Biochemist: The target is acylphosphatase from Helicobacter: MKKRCEFLIFGKVQGVGFRRFVKYRVDKLNEESKVLSGNVCNLSDGSVRVIAQGEEEALEKLCKILEIGPIKSEVERIQSREIDIDESLNDFEILR

The starting antibody Fv, numbered sequentially along each chain, is: VH: EVQLVQSGAEVKKPGSSVKVSCKASGGTFSSFDISWVRQAPGQGLEWMGGIDIRYGKTNYAQKFQGRVTITADESTSTAYMELSSLRSEDTAVYYCARKSGKNASSALGSWGQGTLVTVSS VL: NFMLTQPHSVSESPGKTVTISCTRSSGSIEWKFIYWYQQRPGSAPTTVIYRNDERASGVPDRFSGSIDSSSNSASLTISGLKTEDEADYYCQSVNRIRSQLVFGGGTKLTVL

The two are predicted to dock like this:
């Protein structure tokens, strides 16, 4: 059963390649079949927001990826919440 | 070094409420993520919920949703857990604990000494 | 949600090695971080292992953690067992999707 989640990632997470890192890792998870859709963007408060939709197993893989982050990052905190499914989602994109 | 000191033991009647305090010293309280964990006599650890103080975000274990309220007072560096509609099954030692502040860790790194709450009629 | 299952008790002689298992009921443990706590009688728990296999500060190197994907379990291994290691041990993980912390049921280690 698919879920859609919002993840807010706090710490030294902007200006360190975080959005590109997430996009790359999600594209790797999606190589054989699309298991995750959504987006990643920077927020004005210095956090990174990831919206992701997929089965719980795929979302759990994403959570571990977010906890690690790119080499230059320092992930201090992640907040998550479940949000309503969007049946129109197909891709995973970086938003500006 | 962060230290957490909890309020003293309490004896409560069924149907009442209890509010346990957890005063922090050391570190920057506004940056803490505080969890509450209970342990019934002879039993294991049970997570009840927590609060991310900087962002005001609370999360509760499904079992306690509707009965537990977790708050924090930055002016006194104190977190609180209030459990309502007490039953005899709520007899336990209640701990506050601070999540480790590194690498988005989910580990509970600093623990209070525990507060025994006894619910008896 | 998921459960973490531990044996109720284990025992072993001083100097020997003991392994305490922690089996996850659903979802692959490969994509999780497992934490381990020691709780001595009358005391609050303390963290011994972070993120599957990282020892907490001050924890002797005879304590180690590992993950086995084939059995979907984590293990805490204590070699060179000492009487001071007699305690309850808990594994813990998080469901970040549901914002829940989950503890295993606990294992009483007796050193005979």
């Amino acid at each position: 059963m698919k879920k859609r989640c919002e993840f807010l990632i706090f710490g030294k997470v902007q200006g360190v390649g975080f959005r590109r890192f997430v996009k790359y890792r999600v594209d790797k998870l999606n190589e054989e079949s699309k298991v995750l859709s959504g987006n990643v963007c920077n927020l004005s408060d210095g956090s990174v927001r990831v919206i992701a939709q997929g089965e719980e197993e795929a979302l759990e893989k994403l959570c571990k990826i977010l906890e690690i982050g790119p080499i230059k990052s320092e992930v201090e905190r992640i907040q998550s919440r479940e949000i309503d499914i969007d049946e129109s989602l197909n891709d995973f994109e970086i938003l500006r | 070094e962060v230290q957490l000191v909890q309020s003293g033991a309490e004896v409560k009647k069924p149907g009442s409420s209890v509010k346990v305090s957890c005063k922090a010293s050391g570190g920057t309280f506004s940056s803490f993520d505080i969890s509450w964990v209970r342990q019934a006599p002879g039993q294991g650890l049970e997570w009840m919920g927590g609060i991310d103080i900087r962002y005001g975000k609370t999360n509760y274990a499904q079992k306690f949703q509707g009965r537990v309220t977790i708050t924090a007072d930055e002016s006194t560096s104190t977190a609180y857990m209030e459990l309502s509609s007490l039953r005899s099954e709520d007899t336990a030692v209640y701990y506050c604990a601070r999540k480790s502040g590194k690498n988005a860790s989910s580990a509970l790194g600093s623990w209070g000494q525990g507060t025994l709450v006894t619910v008896s009629s | 949600n998921f459960m973490l299952t531990q044996p109720h008790s284990v025992s072993e002689s001083p100097g020997k090695t003991v392994t305490i298992s922690c089996t996850r009921s659903s979802g692959s443990i490969e994509w999780k971080f497992i934490y381990w706590y020691q709780q001595r009688p009358g005391s609050a728990p303390t963290t011994v292992i972070y993120r599957n296999d990282e020892r907490a500060s001050g924890v002797p190197d005879r304590f180690s953690g590992s993950i086995d994907s084939s059995s979907n379990s984590a293990s805490l291994t204590i070699s060179g067992l000492k009487t001071e290691d007699e305690a309850d041990y808990y594994c813990q993980s998080v469901n970040r999707i549901r914002s829940q912390l989950v503890f295993g049921g606990g294992t009483k280690l007796t050193v005979l």

Structural biologist: The structures and the effect of every replacement are inferred from computer predictions rather than measured.

Biochemist: What does light-chain S99M do to affinity for the target?

Structural biologist: It has no discernible effect on predicted affinity. Serine only grazes target S80, and methionine reaches target I78 as well without settling against either. The extra length seems to buy little, so the starting design remains the current lead.

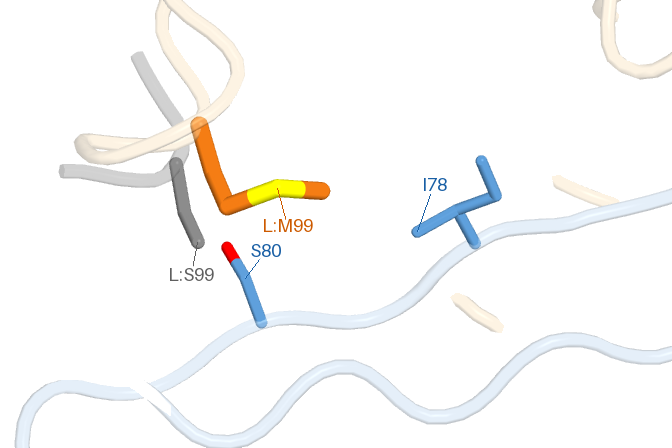
Light-chain S99M beside target I78 and S80, with the old side chain gray, the new one orange and target residues blue. These views use one predicted model apiece and draw its polar contacts as dashes; the text goes by what most predictions agree on, which may be fewer bonds.

Biochemist: Compared with the current lead, does light-chain W31Q improve binding?

Structural biologist: No, predicted binding declines sharply. The tryptophan in CDR-L1 lies against target K61 and K64, whose long hydrocarbon stems suit a broad aromatic ring. Glutamine probably cannot replace that surface, although this mutant has no reliable pose from which to read contacts.

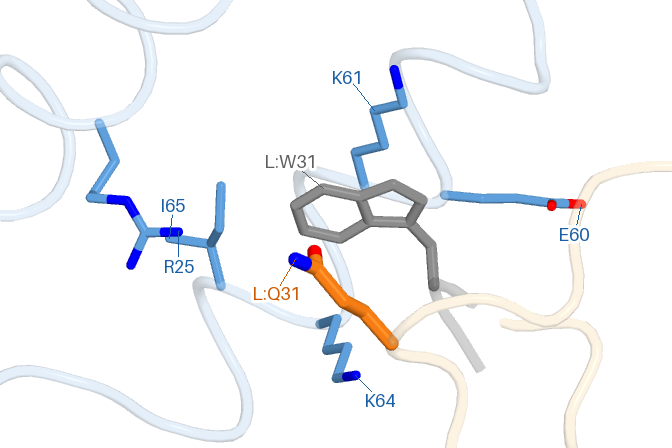
Light-chain W31Q laid onto the earlier design's pose, with target R25, E60, K61, K64 and I65.

Biochemist: Is the antibody a worse binder after heavy-chain N103R?

Structural biologist: No, it is expected to bind about as well. The CDR-H3 asparagine skims target E67 and V75, while the arginine residue makes a backbone-to-backbone hydrogen bond with V75. That bond doesn't use the new side chain and brings no evident net gain, so asparagine stays.

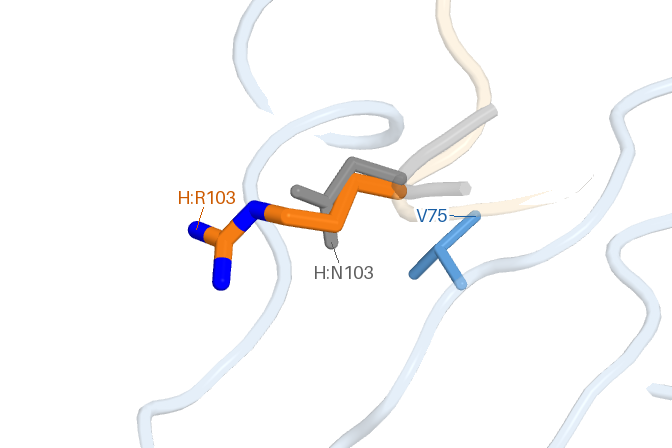
Heavy-chain N103R next to target V75.

Biochemist: Is light-chain W31D deleterious to binding?

Structural biologist: Yes, it is predicted to be deleterious. Aspartate still rests against target K61, but loses the packing with target K64 and puts a negative charge near target E57. A smaller contact surface and charge repulsion probably both contribute.

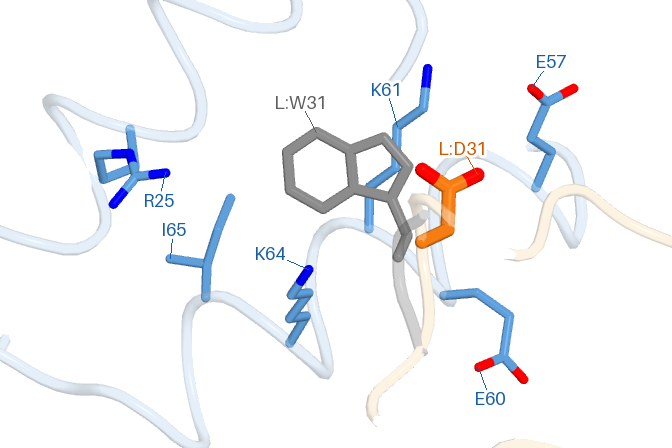
Light-chain W31D among target R25, E57, E60, K61, K64 and I65.

Biochemist: Does light-chain K32N hurt binding?

Structural biologist: No, computed binding is essentially unchanged. Lysine lies against target E60 and forms a salt bridge with it, whereas asparagine hardly reaches it. Light-chain W31 picks up packing against E60, which may offset the loss. The replacement is not carried forward.

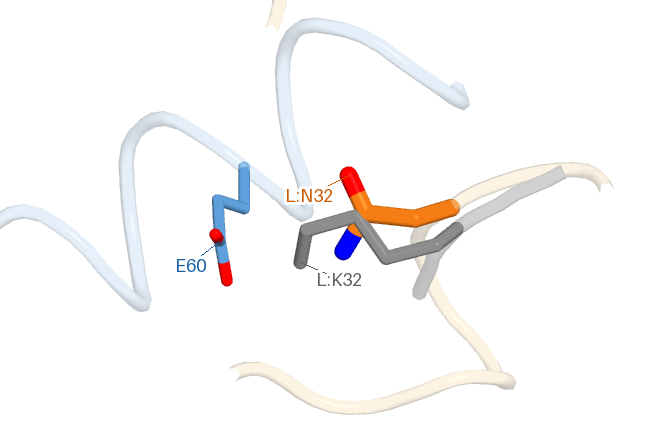
Light-chain K32N beside target E60.

Biochemist: How does heavy-chain N103W look for binding?

Structural biologist: Very poor; predicted binding deteriorates greatly. Asparagine has only glancing contact with target E67 and V75, and the tryptophan mutant cannot be placed with confidence. Since the long but flexible arginine is tolerated, a rigid ring may be hard for this loop to accommodate.

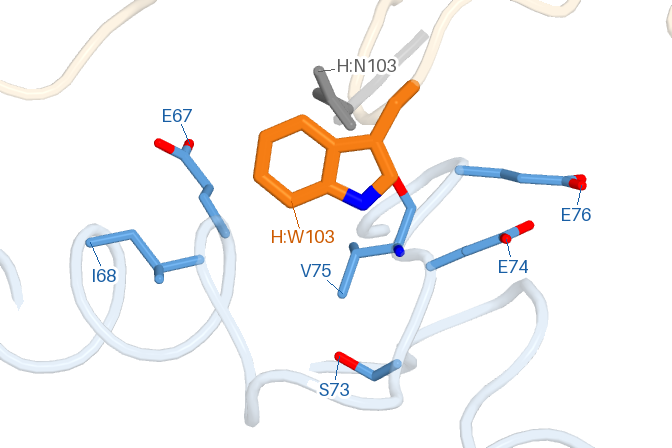
Heavy-chain N103W with target E67, I68, S73, E74, V75 and E76.

Biochemist: What is the effect of light-chain W31E on affinity?

Structural biologist: Predicted affinity falls steeply, and no dependable pose emerges. Glutamate might seem a natural partner for target K61 and K64, where the tryptophan rests. Together with the glutamine and aspartate mutants, though, this suggests that covering the lysines' stems matters more than matching their charge.

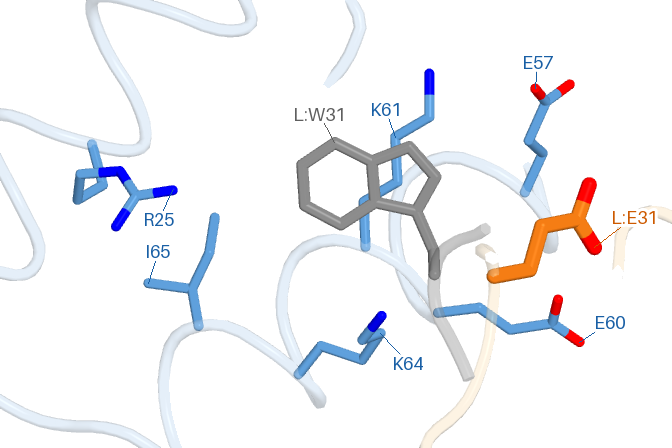
Light-chain W31E among target R25, E57, E60, K61, K64 and I65.

Biochemist: Does the heavy-chain K57I mutant bind better than the current lead?

Structural biologist: Yes, predicted binding improves, and this mutant becomes the current lead. The CDR-H2 lysine lies against target Q79, which isoleucine only brushes. Elsewhere, light-chain W31 takes over from light-chain K32 in packing against target E60. Removing a flexible, charged side chain may lower the cost of burying this surface, but the contacts don't clearly explain the gain.

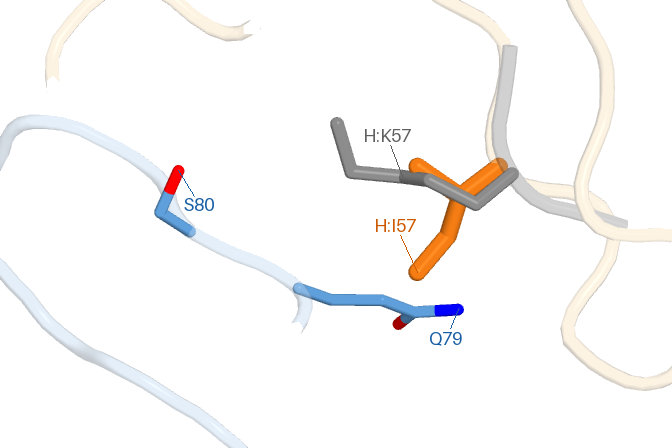
Heavy-chain K57I near target Q79 and S80.

Biochemist: With heavy-chain S106N added, is it a worse binder?

Structural biologist: Yes, it is predicted to bind far worse. Both serine and asparagine make only slight contact with target E67, while packing against target E60 passes back from light-chain W31 to light-chain K32. This CDR-H3 position may need a small residue, though those modest shifts don't account for so large a loss.

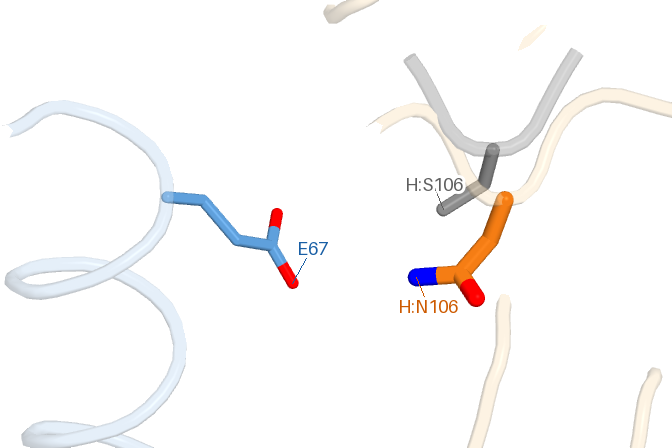
Heavy-chain S106N beside target E67.

Biochemist: Is light-chain R98Q detrimental?

Structural biologist: Yes, strongly so in the prediction. The CDR-L3 arginine forms a salt bridge with target E56, despite sitting near the positive target K3. Glutamine removes that repulsion but also the bridge, leaving just a faint contact with K3. The attraction apparently matters much more than the repulsion.

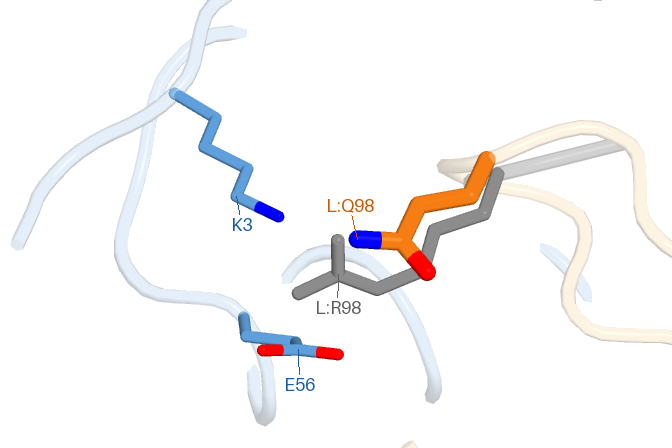
Light-chain R98Q with target K3 and E56.

Biochemist: Does light-chain I97M hurt binding?

Structural biologist: Yes, it hurts modelled binding badly. In the current lead, isoleucine nestles against target E56 and L59; with methionine, the complex has no trustworthy arrangement. Both residues are hydrophobic, so the compact, branched shape of isoleucine is probably what suits this stretch of helix.

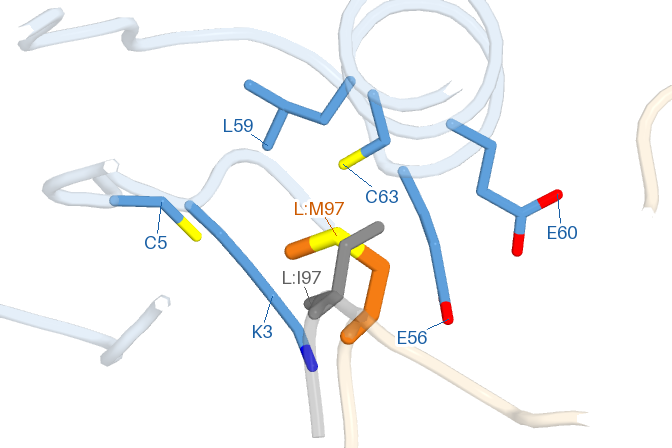
Light-chain I97M among target K3, C5, E56, L59, E60 and C63.

Biochemist: How does light-chain W31D look now that heavy-chain I57 is present?

Structural biologist: Very poor; computed binding deteriorates sharply. Here tryptophan covers target E60 and K61, and the aspartate mutant cannot be positioned reliably. Trading a large ring for a small acid, right beside a target glutamate, is the likely problem.

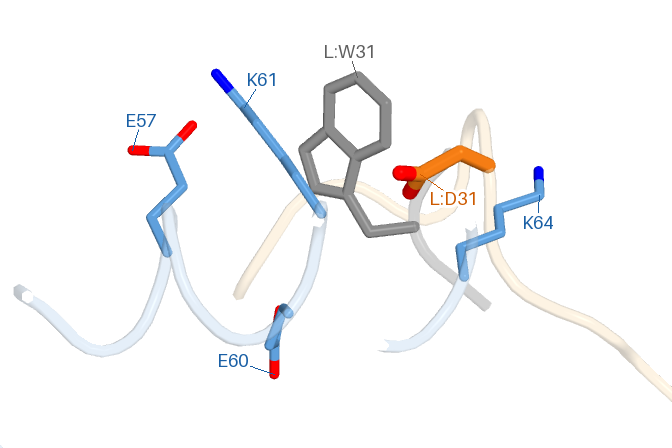
Light-chain W31D laid onto the earlier design's pose, with target E57, E60, K61 and K64.

Biochemist: How does heavy-chain Y55W affect affinity?

Structural biologist: Predicted affinity decreases greatly. Either ring at this CDR-H2 position lies against target F10. Heavy-chain I57 gains packing with target Q79, light-chain I97 with target F7, and light-chain K32 replaces light-chain W31 against target E60. The larger ring may shift how the antibody sits, but these contacts don't explain the loss, and tyrosine stays.

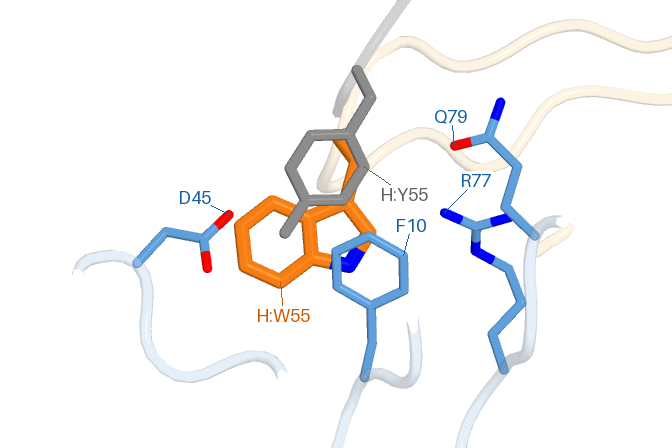
Heavy-chain Y55W with target F10, D45, R77 and Q79.

Biochemist: Against the current lead, does heavy-chain N103T improve binding?

Structural biologist: No, expected binding declines steeply. Asparagine merely grazes target V75 and E76, and the mutant's pose is uncertain, so contacts offer little explanation. Threonine branches close to the backbone and, like the bulky tryptophan, might disturb a loop shape that asparagine and arginine both allow.

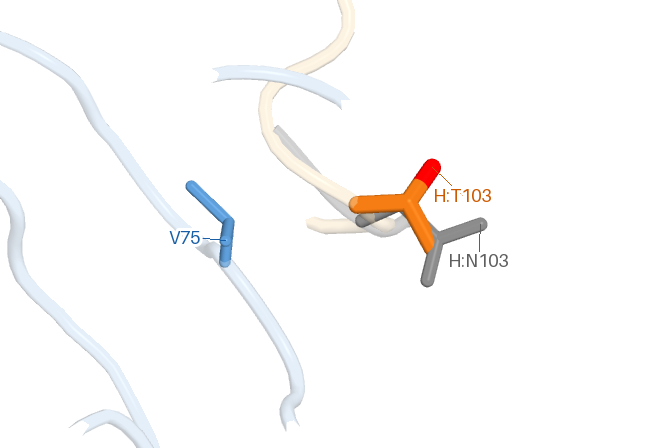
Heavy-chain N103T next to target V75.

Biochemist: Is the antibody a worse binder after light-chain R96H?

Structural biologist: No, it is predicted to bind better, and the replacement joins heavy-chain K57I in the current lead. Histidine keeps arginine's packing against target C63, E67 and I78 and its backbone hydrogen bond to target S80, while a hydrogen bond replaces the salt bridge to E67. Light-chain I97 gains its own backbone hydrogen bond to S80, and heavy-chain R54 is no longer close to the like-charged target R77. The compact ring may let CDR-L3 sit better against the strand.

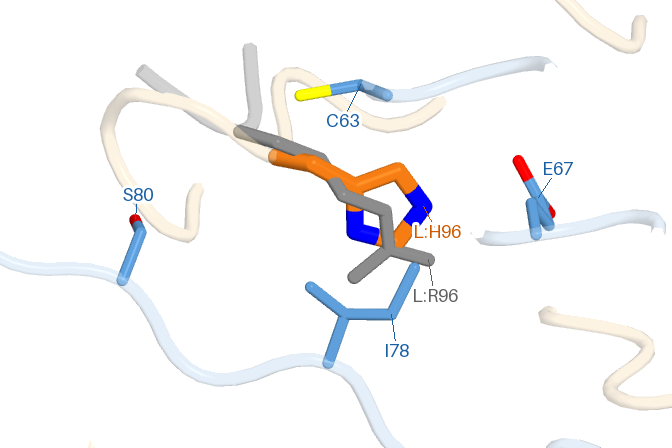
Light-chain R96H with target C63, E67, I78 and S80.

Biochemist: Is heavy-chain D52L deleterious to binding?

Structural biologist: No, it is predicted to be advantageous, and this mutant becomes the current lead. Leucine gives up the CDR-H2 aspartate's salt bridge to target R77, but keeps the packing there and adds target F10. Heavy-chain Y55 gains a hydrogen bond to the backbone of target D45, heavy-chain N59 gains one to R77, and heavy-chain S105 settles against target V75. A nonpolar side chain plausibly suits the phenylalanine ring and arginine stem, while neighbors satisfy the arginine's polar tip.

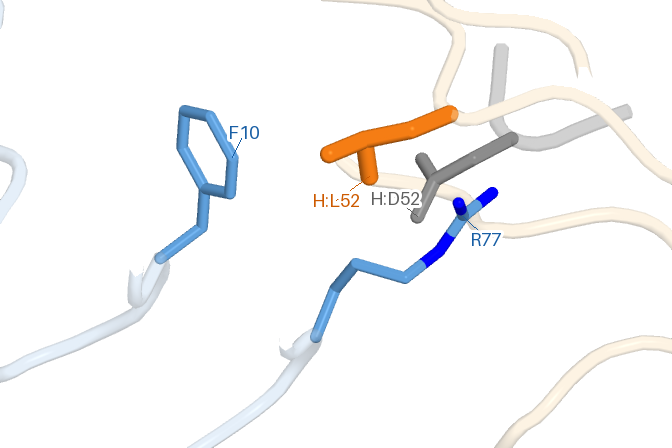
Heavy-chain D52L with target F10 and R77.

Biochemist: Does heavy-chain L52K hurt binding?

Structural biologist: Yes, the predicted loss is large. Lysine lies against target S80 instead of target F10 and R77, and heavy-chain Y55 loses both its packing and its hydrogen bond with target D45. Heavy-chain K99 is no longer near the like-charged R77, but that evidently doesn't compensate. A positive charge seems ill suited to the patch that leucine covers.

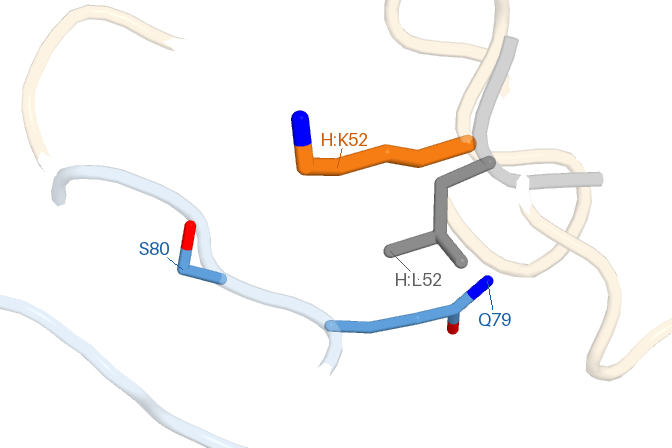
Heavy-chain L52K with the old binder laid onto the new pose, showing target Q79 and S80.

Biochemist: How does light-chain W31E look for binding in this background?

Structural biologist: Poor; predicted binding deteriorates. Tryptophan hydrogen-bonds to target E57 and rests on target E60 and K61, whereas glutamate retains only K61. Heavy-chain Y55 also loses its contacts with target D45, and heavy-chain A104 replaces heavy-chain S105 against target V75, adding a backbone hydrogen bond. The ring again seems hard to replace, so it stays.

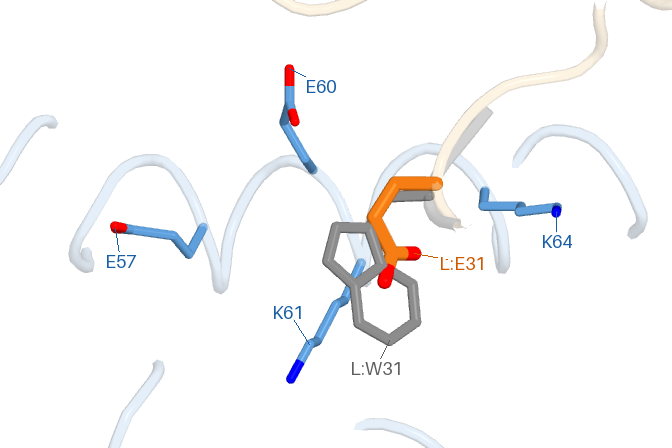
Light-chain W31E among target E57, E60, K61 and K64.

Biochemist: Which design is best overall?

Structural biologist: The one carrying heavy-chain K57I and D52L with light-chain R96H. It is predicted to bind far better than the starting design, with a confidently modelled interface: VH: EVQLVQSGAEVKKPGSSVKVSCKASGGTFSSFDISWVRQAPGQGLEWMGGILIRYGITNYAQKFQGRVTITADESTSTAYMELSSLRSEDTAVYYCARKSGKNASSALGSWGQGTLVTVSS VL: NFMLTQPHSVSESPGKTVTISCTRSSGSIEWKFIYWYQQRPGSAPTTVIYRNDERASGVPDRFSGSIDSSSNSASLTISGLKTEDEADYYCQSVNHIRSQLVFGGGTKLTVL

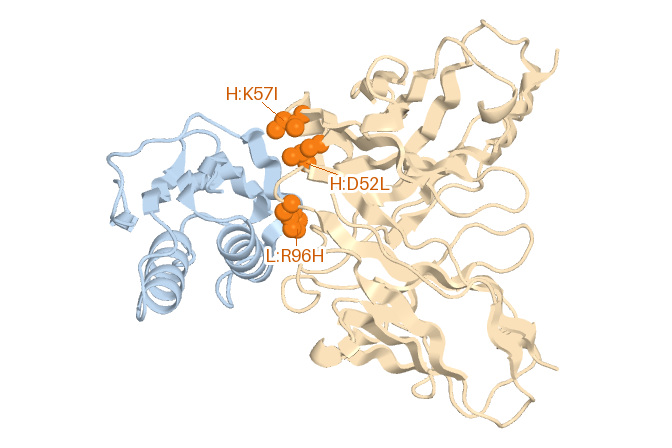
The whole final complex, with the target pale blue, the binder pale orange and side chains that differ from the start as orange spheres.

Biochemist: What does this target want from a binder?

Structural biologist: Along the target's helix, the predictions favor a broad aromatic ring at light-chain 31, histidine at light-chain 96, branched isoleucine at light-chain 97 and arginine at light-chain 98 to pair with target E56. Over target F10, R77 and Q79, they favor nonpolar heavy-chain L52 and I57 beside heavy-chain Y55. Salt bridges vary in value, since those from light-chain 32 and 96 and heavy-chain 52 can be given up.

The predictions disfavor acids or glutamine at light-chain 31, methionine at light-chain 97 and glutamine at light-chain 98. On the heavy chain, they disfavor lysine at 52, tryptophan at 55, tryptophan or threonine at 103 and asparagine at 106, so even CDR-H3 positions with little target contact need care.